# Nanobody design against an anti-sigma factor antagonist from Eubacteriales

Target sequence: MLNISKTQNGNPTILAVKGRLDTITSKKLADEFEELFKSGTNALIIDCASLNYLSSAGLRVLMMAQKRLSTTGGSLIIKNCSETVYEIFKTTGFTNIMQIMT

Starting nanobody, numbered sequentially along its chain: QVQLAETGGGLVQPGGARTLSCAASESLYRFVRTGWYRQAPGKPRELVAEIDIEGRTKYGDSLKGRFTISRDNAANTVNLQMNNLAPEDTALYYCNAQRNLFGRAQDYWGQGTQVTVSS

Predicted starting complex, target first:
């Protein structure tokens, strides 16, 4: 189960993600990103305070968003990661390519 | 490469006011925080003010509410309003911007602008 809520609209837009980012739920996040990019969002913050699971499919969705924003001069920042989720970002090398605040 | 350019320094009389401006070569949205530091001769560099991407601010303890930081995302500038200046505020003022990459903070600095408070 994944719940996505927009806690701030505009630039930056802040999305709070709650639950699991897995093979099944990652499409929901990808669709939300596409809608935001169509509306002209150029600065995006993902609040991971309630994110308790992150799979390779979830990582791929985040990487695609980072690439999209980079090509338009925009930004993606991840915040409030649990220790477990942060270690996934660290071990997969995501801390080298995107901004992650704990 | 990120470049930060400070303007607004100069000579000011005690009790006076001055606004410093820092222009960034990239969007301010790409930094987790931006701010101002200062260094007087013979003293360590100290925090004056910082503002994060969400707009939350932090100030150095010695400023007694006299300084206000603001961010203009459209102009890509970080501004410092300084009021009621005193000789102890004489320093080289540096713009700073920070990213979090490679698991650690990456700091960028301007060349600095001198503020001199003298009668």
């Amino acid at each position: 189960m994944l719940n996505i809520s927009k806690t701030q609209n505009g630039n930056p837009t802040i999305l709070a993600v709650k639950g699991r980012l897995d093979t099944i739920t990652s499409k929901k996040l990808a669709d939300e990103f596409e809608e935001l990019f169509k509306s002209g969002t150029n600065a995006l913050i993902i609040d991971c305070a309630s994110l308790n699971y992150l799979s390779s499919a979830g990582l791929r969705v985040l990487m695609m968003a980072q690439k999209r924003l980079s090509t338009t001069g925009g930004s993606l920042i991840i915040k409030n990661c649990s220790e477990t989720v942060y270690e996934i970002f660290k071990t997969t090398g995501f801390t080298n390519i995107m901004q992650i605040m704990t | 490469q990120v470049q930060l350019a400070e303007t607004g320094g100069g000579l000011v009389q005690p009790g006076g006011a001055r606004t410093l401006s820092c222009a960034a070569s990239e969007s301010l949205y790409r930094f987790v925080r931006t701010g101002w530091y200062r260094q007087a001769p013979g003293k360590p560099r100290e925090l004056v003010a910082e503002i994060d991407i969400e707009g939350r601010t932090k100030y150095g303890d010695s400023l007694k509410g006299r300084f206000t930081i603001s961010r203009d995302n459209a102009a890509n500038t970080v501004n410092l309003q300084m009021n009621n200046l005193a000789p102890e505020d004489t320093a080289l003022y540096y713009c700073n911007a920070q990213r979090n990459l490679f698991g650690r903070a990456q700091d960028y600095w301007g060349q600095g602008t001198q503020v001199t408070v003298s009668s």

All structures and outcomes here are computed, and none has been confirmed by experiment.

## Mutant 1

The nanobody's Ile53, in CDR2, rests against target Ile45 and Ile77, while its Gly103, in CDR3, grazes target Tyr86 and Thr95. What happens with serine in place of Ile53 and alanine in place of Gly103?

Result: The mutant is predicted to bind far more weakly, so the starting sequence remains the working design. No reliable pose emerges. Serine probably leaves the two target isoleucines poorly covered, though losing glycine's flexibility could also matter.

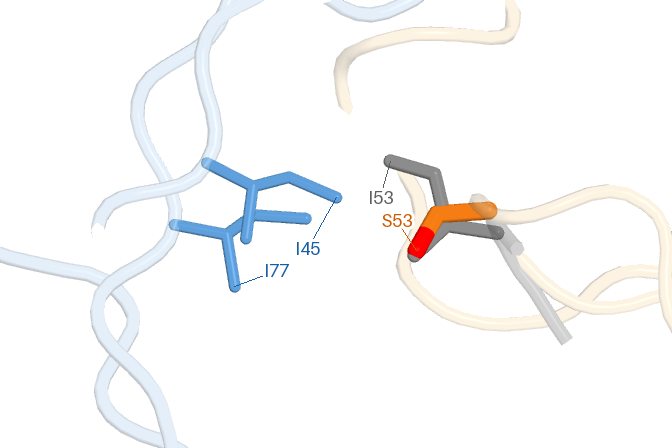
Serine in place of Ile53 near target Ile45 and Ile77, with the old side chain gray, the new one orange and target residues blue. The close-ups each come from a single predicted structure, whose polar contacts are dashed; the text follows the consensus of the predictions, so the two can differ.

## Mutant 2

In CDR3, Arg99 lies against target Gln99. The nanobody's Phe102 touches target Asn96 and forms a backbone-to-backbone hydrogen bond with target Thr95. What follows from lysine in place of Arg99 and tyrosine in place of Phe102?

Result: Predicted binding is tighter, and this becomes the working design. Both new residues repeat the old contacts, leaving the gain unexplained.

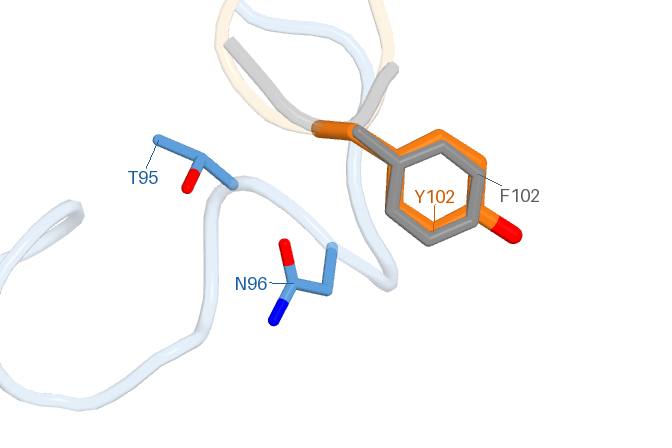
Tyrosine in place of Phe102, beside target Thr95 and Asn96.

## Mutant 3

Val32, in CDR1, contacts target Ile77 and Met101, and the nanobody's Tyr102 meets target Thr95 and Asn96. How does proline in place of Val32 fare alongside arginine in place of Tyr102?

Result: Predicted binding is about the same, and the working design stands. Proline, also small and nonpolar, keeps valine's partners. Arginine loses target Asn96, and the nanobody's Leu101 loses target Met98, but the backbone bond to target Thr95 survives, perhaps cushioning the change.

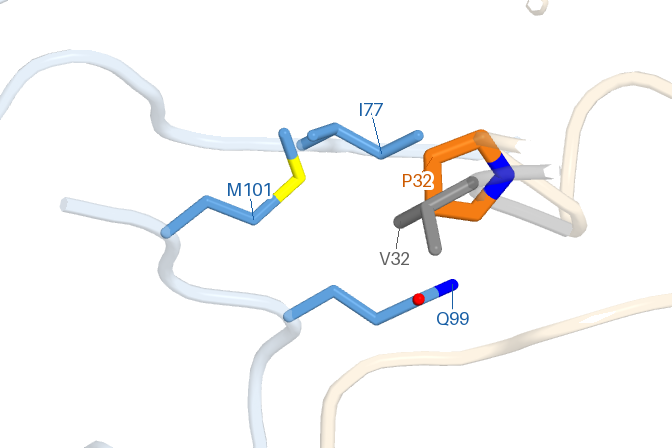
Proline in place of Val32, with target Ile77, Gln99 and Met101.

## Mutant 4

Tyr29, in CDR1, touches target Asn11 and Ala43, and its backbone hydrogen-bonds to target Ser75. Asp107, in CDR3, has no lasting target contact. What about leucine in place of Tyr29 and histidine in place of Asp107?

Result: This mutant is predicted to bind more tightly, and both swaps carry forward. Leucine preserves tyrosine's contacts, while histidine finds no steady partner. The nanobody's Arg30 now packs against target Ser75, and its Val32 against target Gln99. CDR1 may sit more snugly, although neither swap can be credited alone.

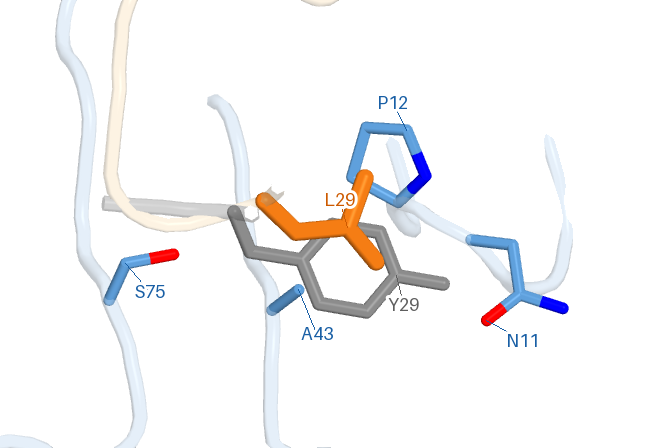
Leucine in place of Tyr29, among target Asn11, Pro12, Ala43 and Ser75.

## Mutant 5

Glu54, in CDR2, forms a salt bridge with target Lys79, and the nanobody's Lys99 leans on target Gln99. What comes of tyrosine in place of Glu54 and glutamine in place of Lys99?

Result: Binding is predicted to be much weaker, and both swaps are dropped. The complex cannot be modelled with confidence. Losing the salt bridge is a plausible cause, but both swaps remove a charge.

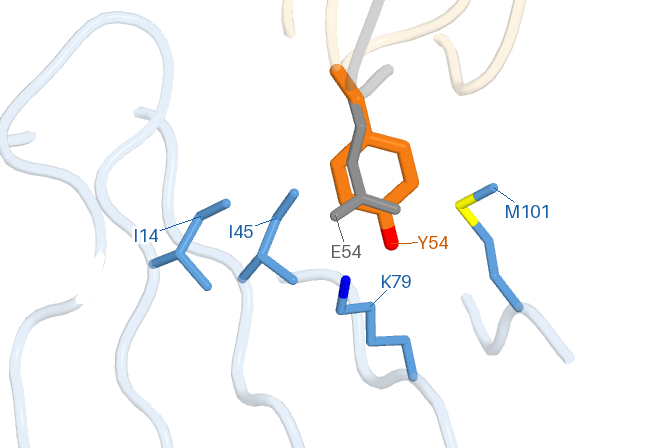
Tyrosine in place of Glu54, near target Ile45, Lys79 and Met101.

## Mutant 6

The nanobody's Asn100 hydrogen-bonds to target Gln99 through its own backbone, and also to the backbone of target Ile100. Its Tyr102 adjoins target Thr95 and Asn96. What does phenylalanine in place of both Asn100 and Tyr102 do?

Result: Predicted binding hardly moves, so neither swap is kept. Phe102 matches tyrosine's contacts. Phe100 retains the bond to target Gln99 and trades the other for packing against target Ile100 and Met101. Any benefit may be offset as the nanobody's Val32 leaves target Gln99 and its Arg56 nears the similarly charged target Lys79.

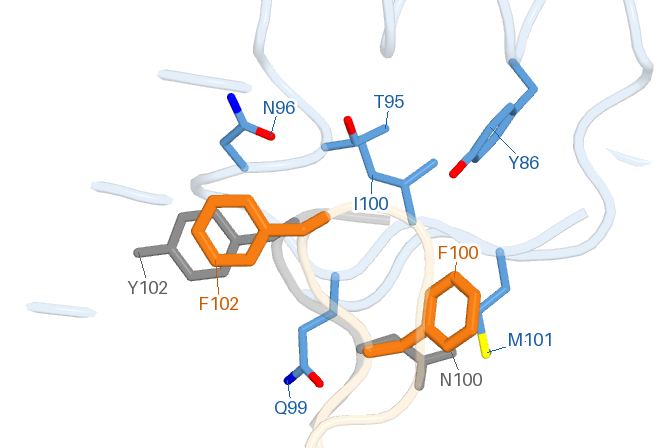
Phenylalanine in place of Asn100 and Tyr102, with target Thr95, Asn96, Gln99, Ile100 and Met101.

## Mutant 7

In CDR1, Leu29 meets target Asn11, Ala43 and Ser75. Neighboring Arg30 packs against target Gly73 and Ser75 and hydrogen-bonds to the backbones of target Gly73 and Gly74. What is the effect of phenylalanine in place of Leu29 and tyrosine in place of Arg30?

Result: The pair is predicted to bind far more weakly and is discarded. Phe29 gains target Pro12 but loses the backbone bond to target Ser75. Tyr30 bonds to target Gly73 but no longer to Gly74. Arginine's several hydrogen-bond donors probably suit this glycine-rich loop better than a single hydroxyl does.

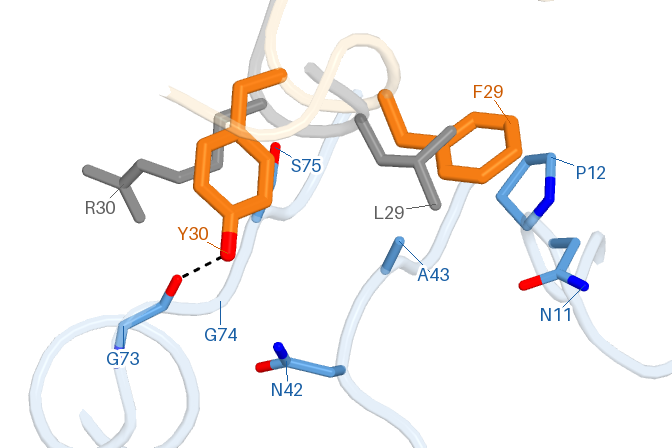
Phenylalanine in place of Leu29 and tyrosine in place of Arg30, near target Pro12, Gly73, Gly74 and Ser75.

## Mutant 8

The nanobody's Leu29 sits against target Asn11 and Ala43, and its Leu101 covers target Ile97, Met98 and Gln99. What happens with tyrosine in place of Leu29 and serine in place of Leu101?

Result: Much weaker binding is predicted, and the working design is unchanged. Tyr29 adds a hydrogen bond to target Asn11 and contact with target Pro12, while the nanobody's Arg30 loses target Ser75. Ser101 merely brushes target Thr95. Since earlier designs accommodate Tyr29, the uncovered target patch is the likelier problem.

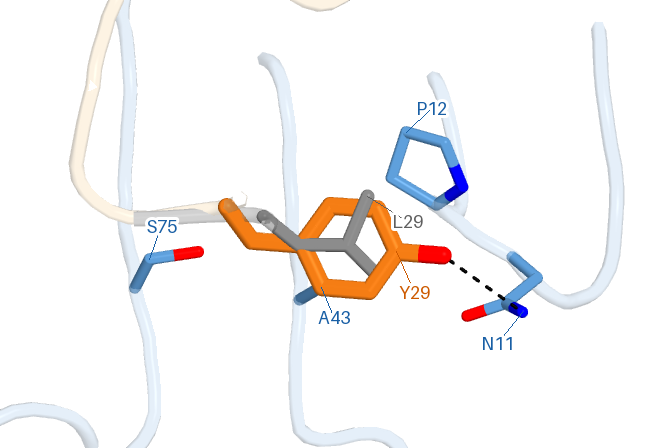
Tyrosine in place of Leu29, among target Asn11, Pro12, Ala43 and Ser75.

## Mutant 9

In CDR3, Leu101 spans target Ile97 through Gln99, and Tyr102 touches target Asn96 while its backbone bonds to target Thr95. How does the nanobody fare with tyrosine in place of Leu101 and asparagine in place of Tyr102?

Result: It is predicted to bind more tightly, making this the working design. Tyr101 extends the packing to target Asn96. Asn102 keeps the old contacts and adds hydrogen bonds to target Thr95 and Asn96, including the latter's backbone. A broad ring beside a compact amide seems to suit this partly polar surface.

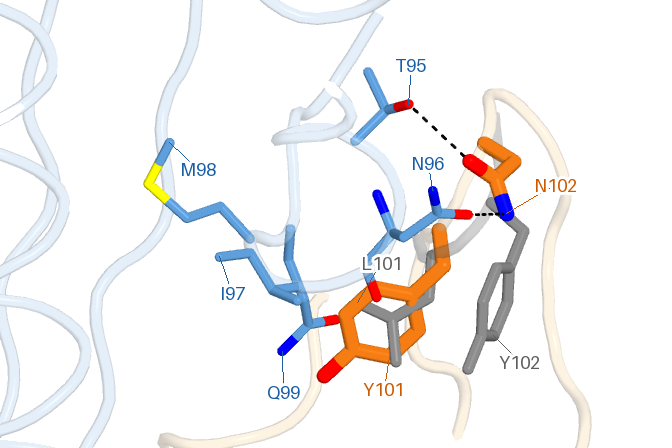
Tyrosine in place of Leu101 and asparagine in place of Tyr102, along target Thr95 through Gln99.

## Mutant 10

The nanobody's Arg30 engages target Gly73, Gly74, Ser75 and Gln99, while its Ile53 now contacts target Ile45 and Met101. What follows from glutamine in place of Arg30 and aspartate in place of Ile53?

Result: Predicted binding is far weaker, and neither swap stays. The nanobody adopts a different pose, with Gln30 against target Ile77 and Asp53 salt-bridged to target Lys79. A charge probably fits poorly on the hydrophobic patch, and arginine's hold on the loop is gone too.

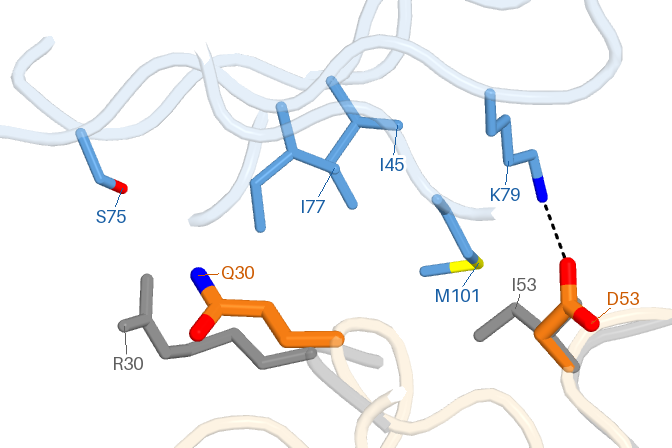
Glutamine in place of Arg30 and aspartate in place of Ile53, near target Ile45, Ile77 and Lys79, with the old binder overlaid on the new pose.

## Mutant 11

The nanobody's Val32 nestles against target Ile77, Gln99 and Met101, and its Asn102 hydrogen-bonds to target Thr95 and Asn96. What about alanine in place of Val32 and threonine in place of Asn102?

Result: This mutant is predicted to bind much more weakly and is set aside. It yields no dependable pose. Alanine may be too small to fill valine's space, and threonine may not reach asparagine's partners.

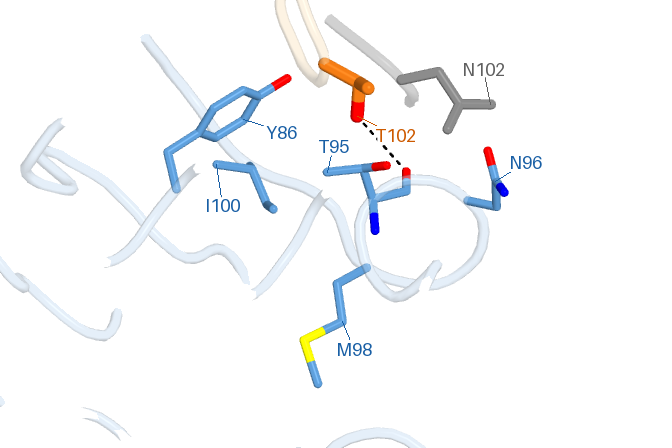
Threonine in place of Asn102, near target Tyr86, Thr95 and Asn96.

## Mutant 12

The nanobody's Glu54 packs and pairs its charge with target Lys79, and its Tyr101 covers target Asn96 through Gln99. What comes of aspartate in place of Glu54 and isoleucine in place of Tyr101?

Result: Weaker binding is predicted, so the working design holds. The shorter Asp54 keeps the salt bridge without the packing. Ile101 only skims target Thr95 and Asn96, and the nanobody's Asn102 loses some hydrogen bonds. Because leucine covers most of this patch, isoleucine's branching near the backbone may be the obstacle.

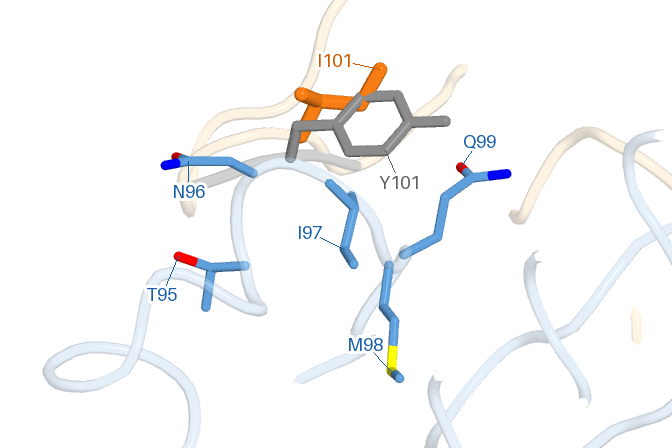
Isoleucine in place of Tyr101, beside target Thr95 through Gln99.

## Mutant 13

Together, the nanobody's Tyr101 and Asn102 grip target Thr95 through Gln99. What is the effect of glycine in place of Tyr101 and tyrosine in place of Asn102?

Result: The swaps are predicted to weaken binding sharply and are dropped. Gly101 has only slight contact with target Thr95, and Tyr102 retains just the backbone bond. Earlier working designs carry Tyr102, which points toward the missing side chain at 101.

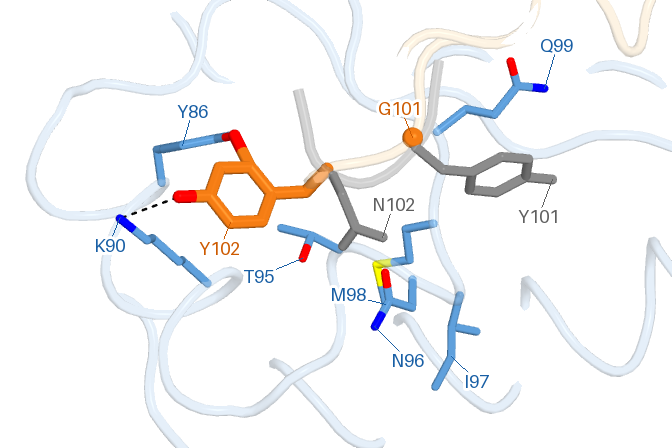
Glycine in place of Tyr101 and tyrosine in place of Asn102, along target Thr95 through Gln99.

## Mutant 14

The nanobody's Arg30 bonds to the backbone of target Gly74 and touches target Gly73 and Ser75, while its Glu54 pairs with target Lys79. What happens with lysine in place of Arg30 and phenylalanine in place of Glu54?

Result: Binding is predicted to be far weaker, and the mutant is discarded. Lys30 loses both target glycines despite keeping the positive charge. Phe54 packs against target Ile45, Lys79 and Met101, but the nanobody's Ile53 loses that methionine. The new packing apparently cannot replace the lost hydrogen bond and salt bridge.

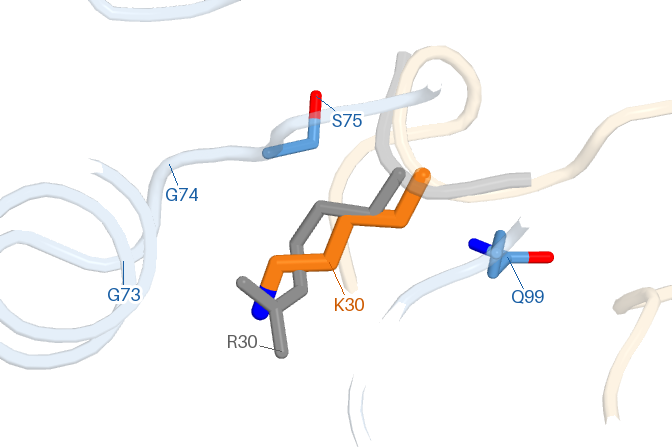
Lysine in place of Arg30, near target Gly73, Gly74, Ser75 and Gln99.

## Mutant 15

The nanobody's Arg30 holds the target loop from Gly73 to Ser75, and its Tyr101 lies across target Asn96 through Gln99. How does tryptophan in place of Arg30 fare with asparagine in place of Tyr101?

Result: Far weaker binding is predicted, and the working design stays. No trustworthy pose is found. Tryptophan may be too rigid to mimic arginine, and asparagine too small to cover tyrosine's patch.

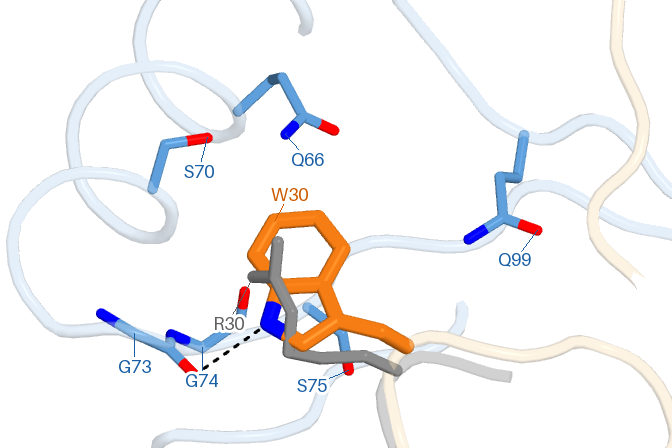
Tryptophan in place of Arg30, near target Gly73, Gly74 and Ser75.

## Mutant 16

The nanobody's Ile53 contacts target Ile45 and Met101, and its Tyr101 packs along target Asn96 through Gln99. What follows from tyrosine in place of Ile53 and histidine in place of Tyr101?

Result: Predicted binding is essentially unchanged, and neither swap is adopted. Histidine's flat ring keeps all of tyrosine's partners. Tyr53 additionally reaches target Ile77 and Lys79, but the nanobody's Val32 loses target Ile77 and its Arg30 loses target Gly73, so gains and losses may cancel.

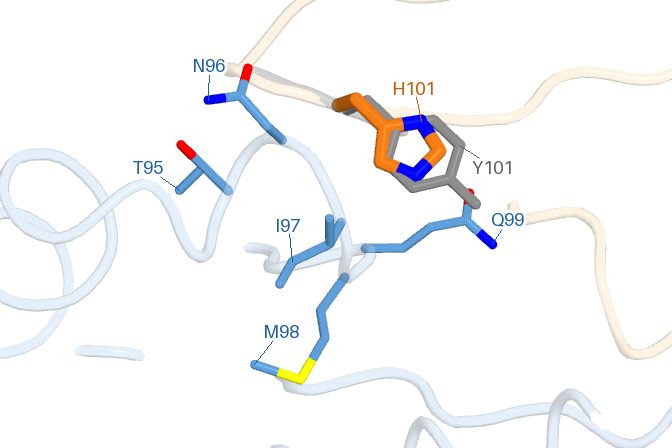
Histidine in place of Tyr101, along target Thr95 through Gln99.

## What the predictions favor

The best design is mutant 9, which carries Leu29, Lys99, Tyr101, Asn102 and His107 and is predicted, with a confidently modelled interface, to bind far more tightly than the starting nanobody.

Final sequence: QVQLAETGGGLVQPGGARTLSCAASESLLRFVRTGWYRQAPGKPRELVAEIDIEGRTKYGDSLKGRFTISRDNAANTVNLQMNNLAPEDTALYYCNAQKNYNGRAQHYWGQGTQVTVSS

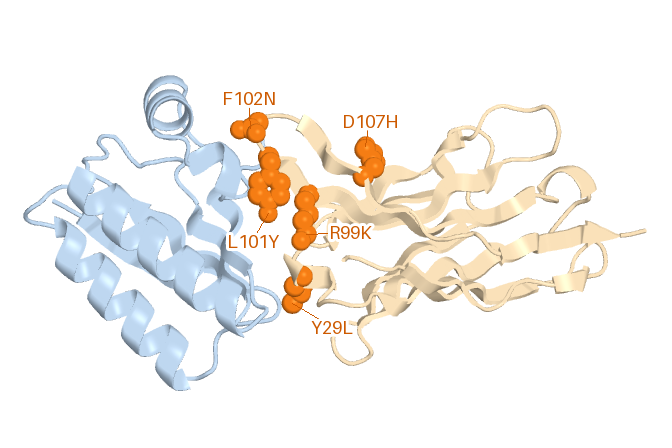
The final complex, with the target pale blue, the nanobody pale orange and side chains that differ from the start as orange spheres.

Because the swaps come in pairs, preferences at single positions are inferences. In CDR3, the predictions favor a ring at 101 covering target Asn96 through Gln99, and asparagine at 102 hydrogen-bonding to target Thr95 and Asn96. Backbone bonds from 100 and 102 persist with quite different side chains.

In CDR1, they favor leucine at 29 against target Asn11 and Ala43, arginine at 30 on the target's glycine loop, and valine or proline at 32 against target Ile77 and Met101. In CDR2, they favor isoleucine or tyrosine at 53 over target Ile45, and glutamate at 54 paired with target Lys79.

The changes to avoid, each seen only in mutants predicted to bind more weakly, are replacing the nanobody's Arg30, removing the charge at 54, putting a small polar residue at 53, and using glycine, serine, asparagine or isoleucine at 101.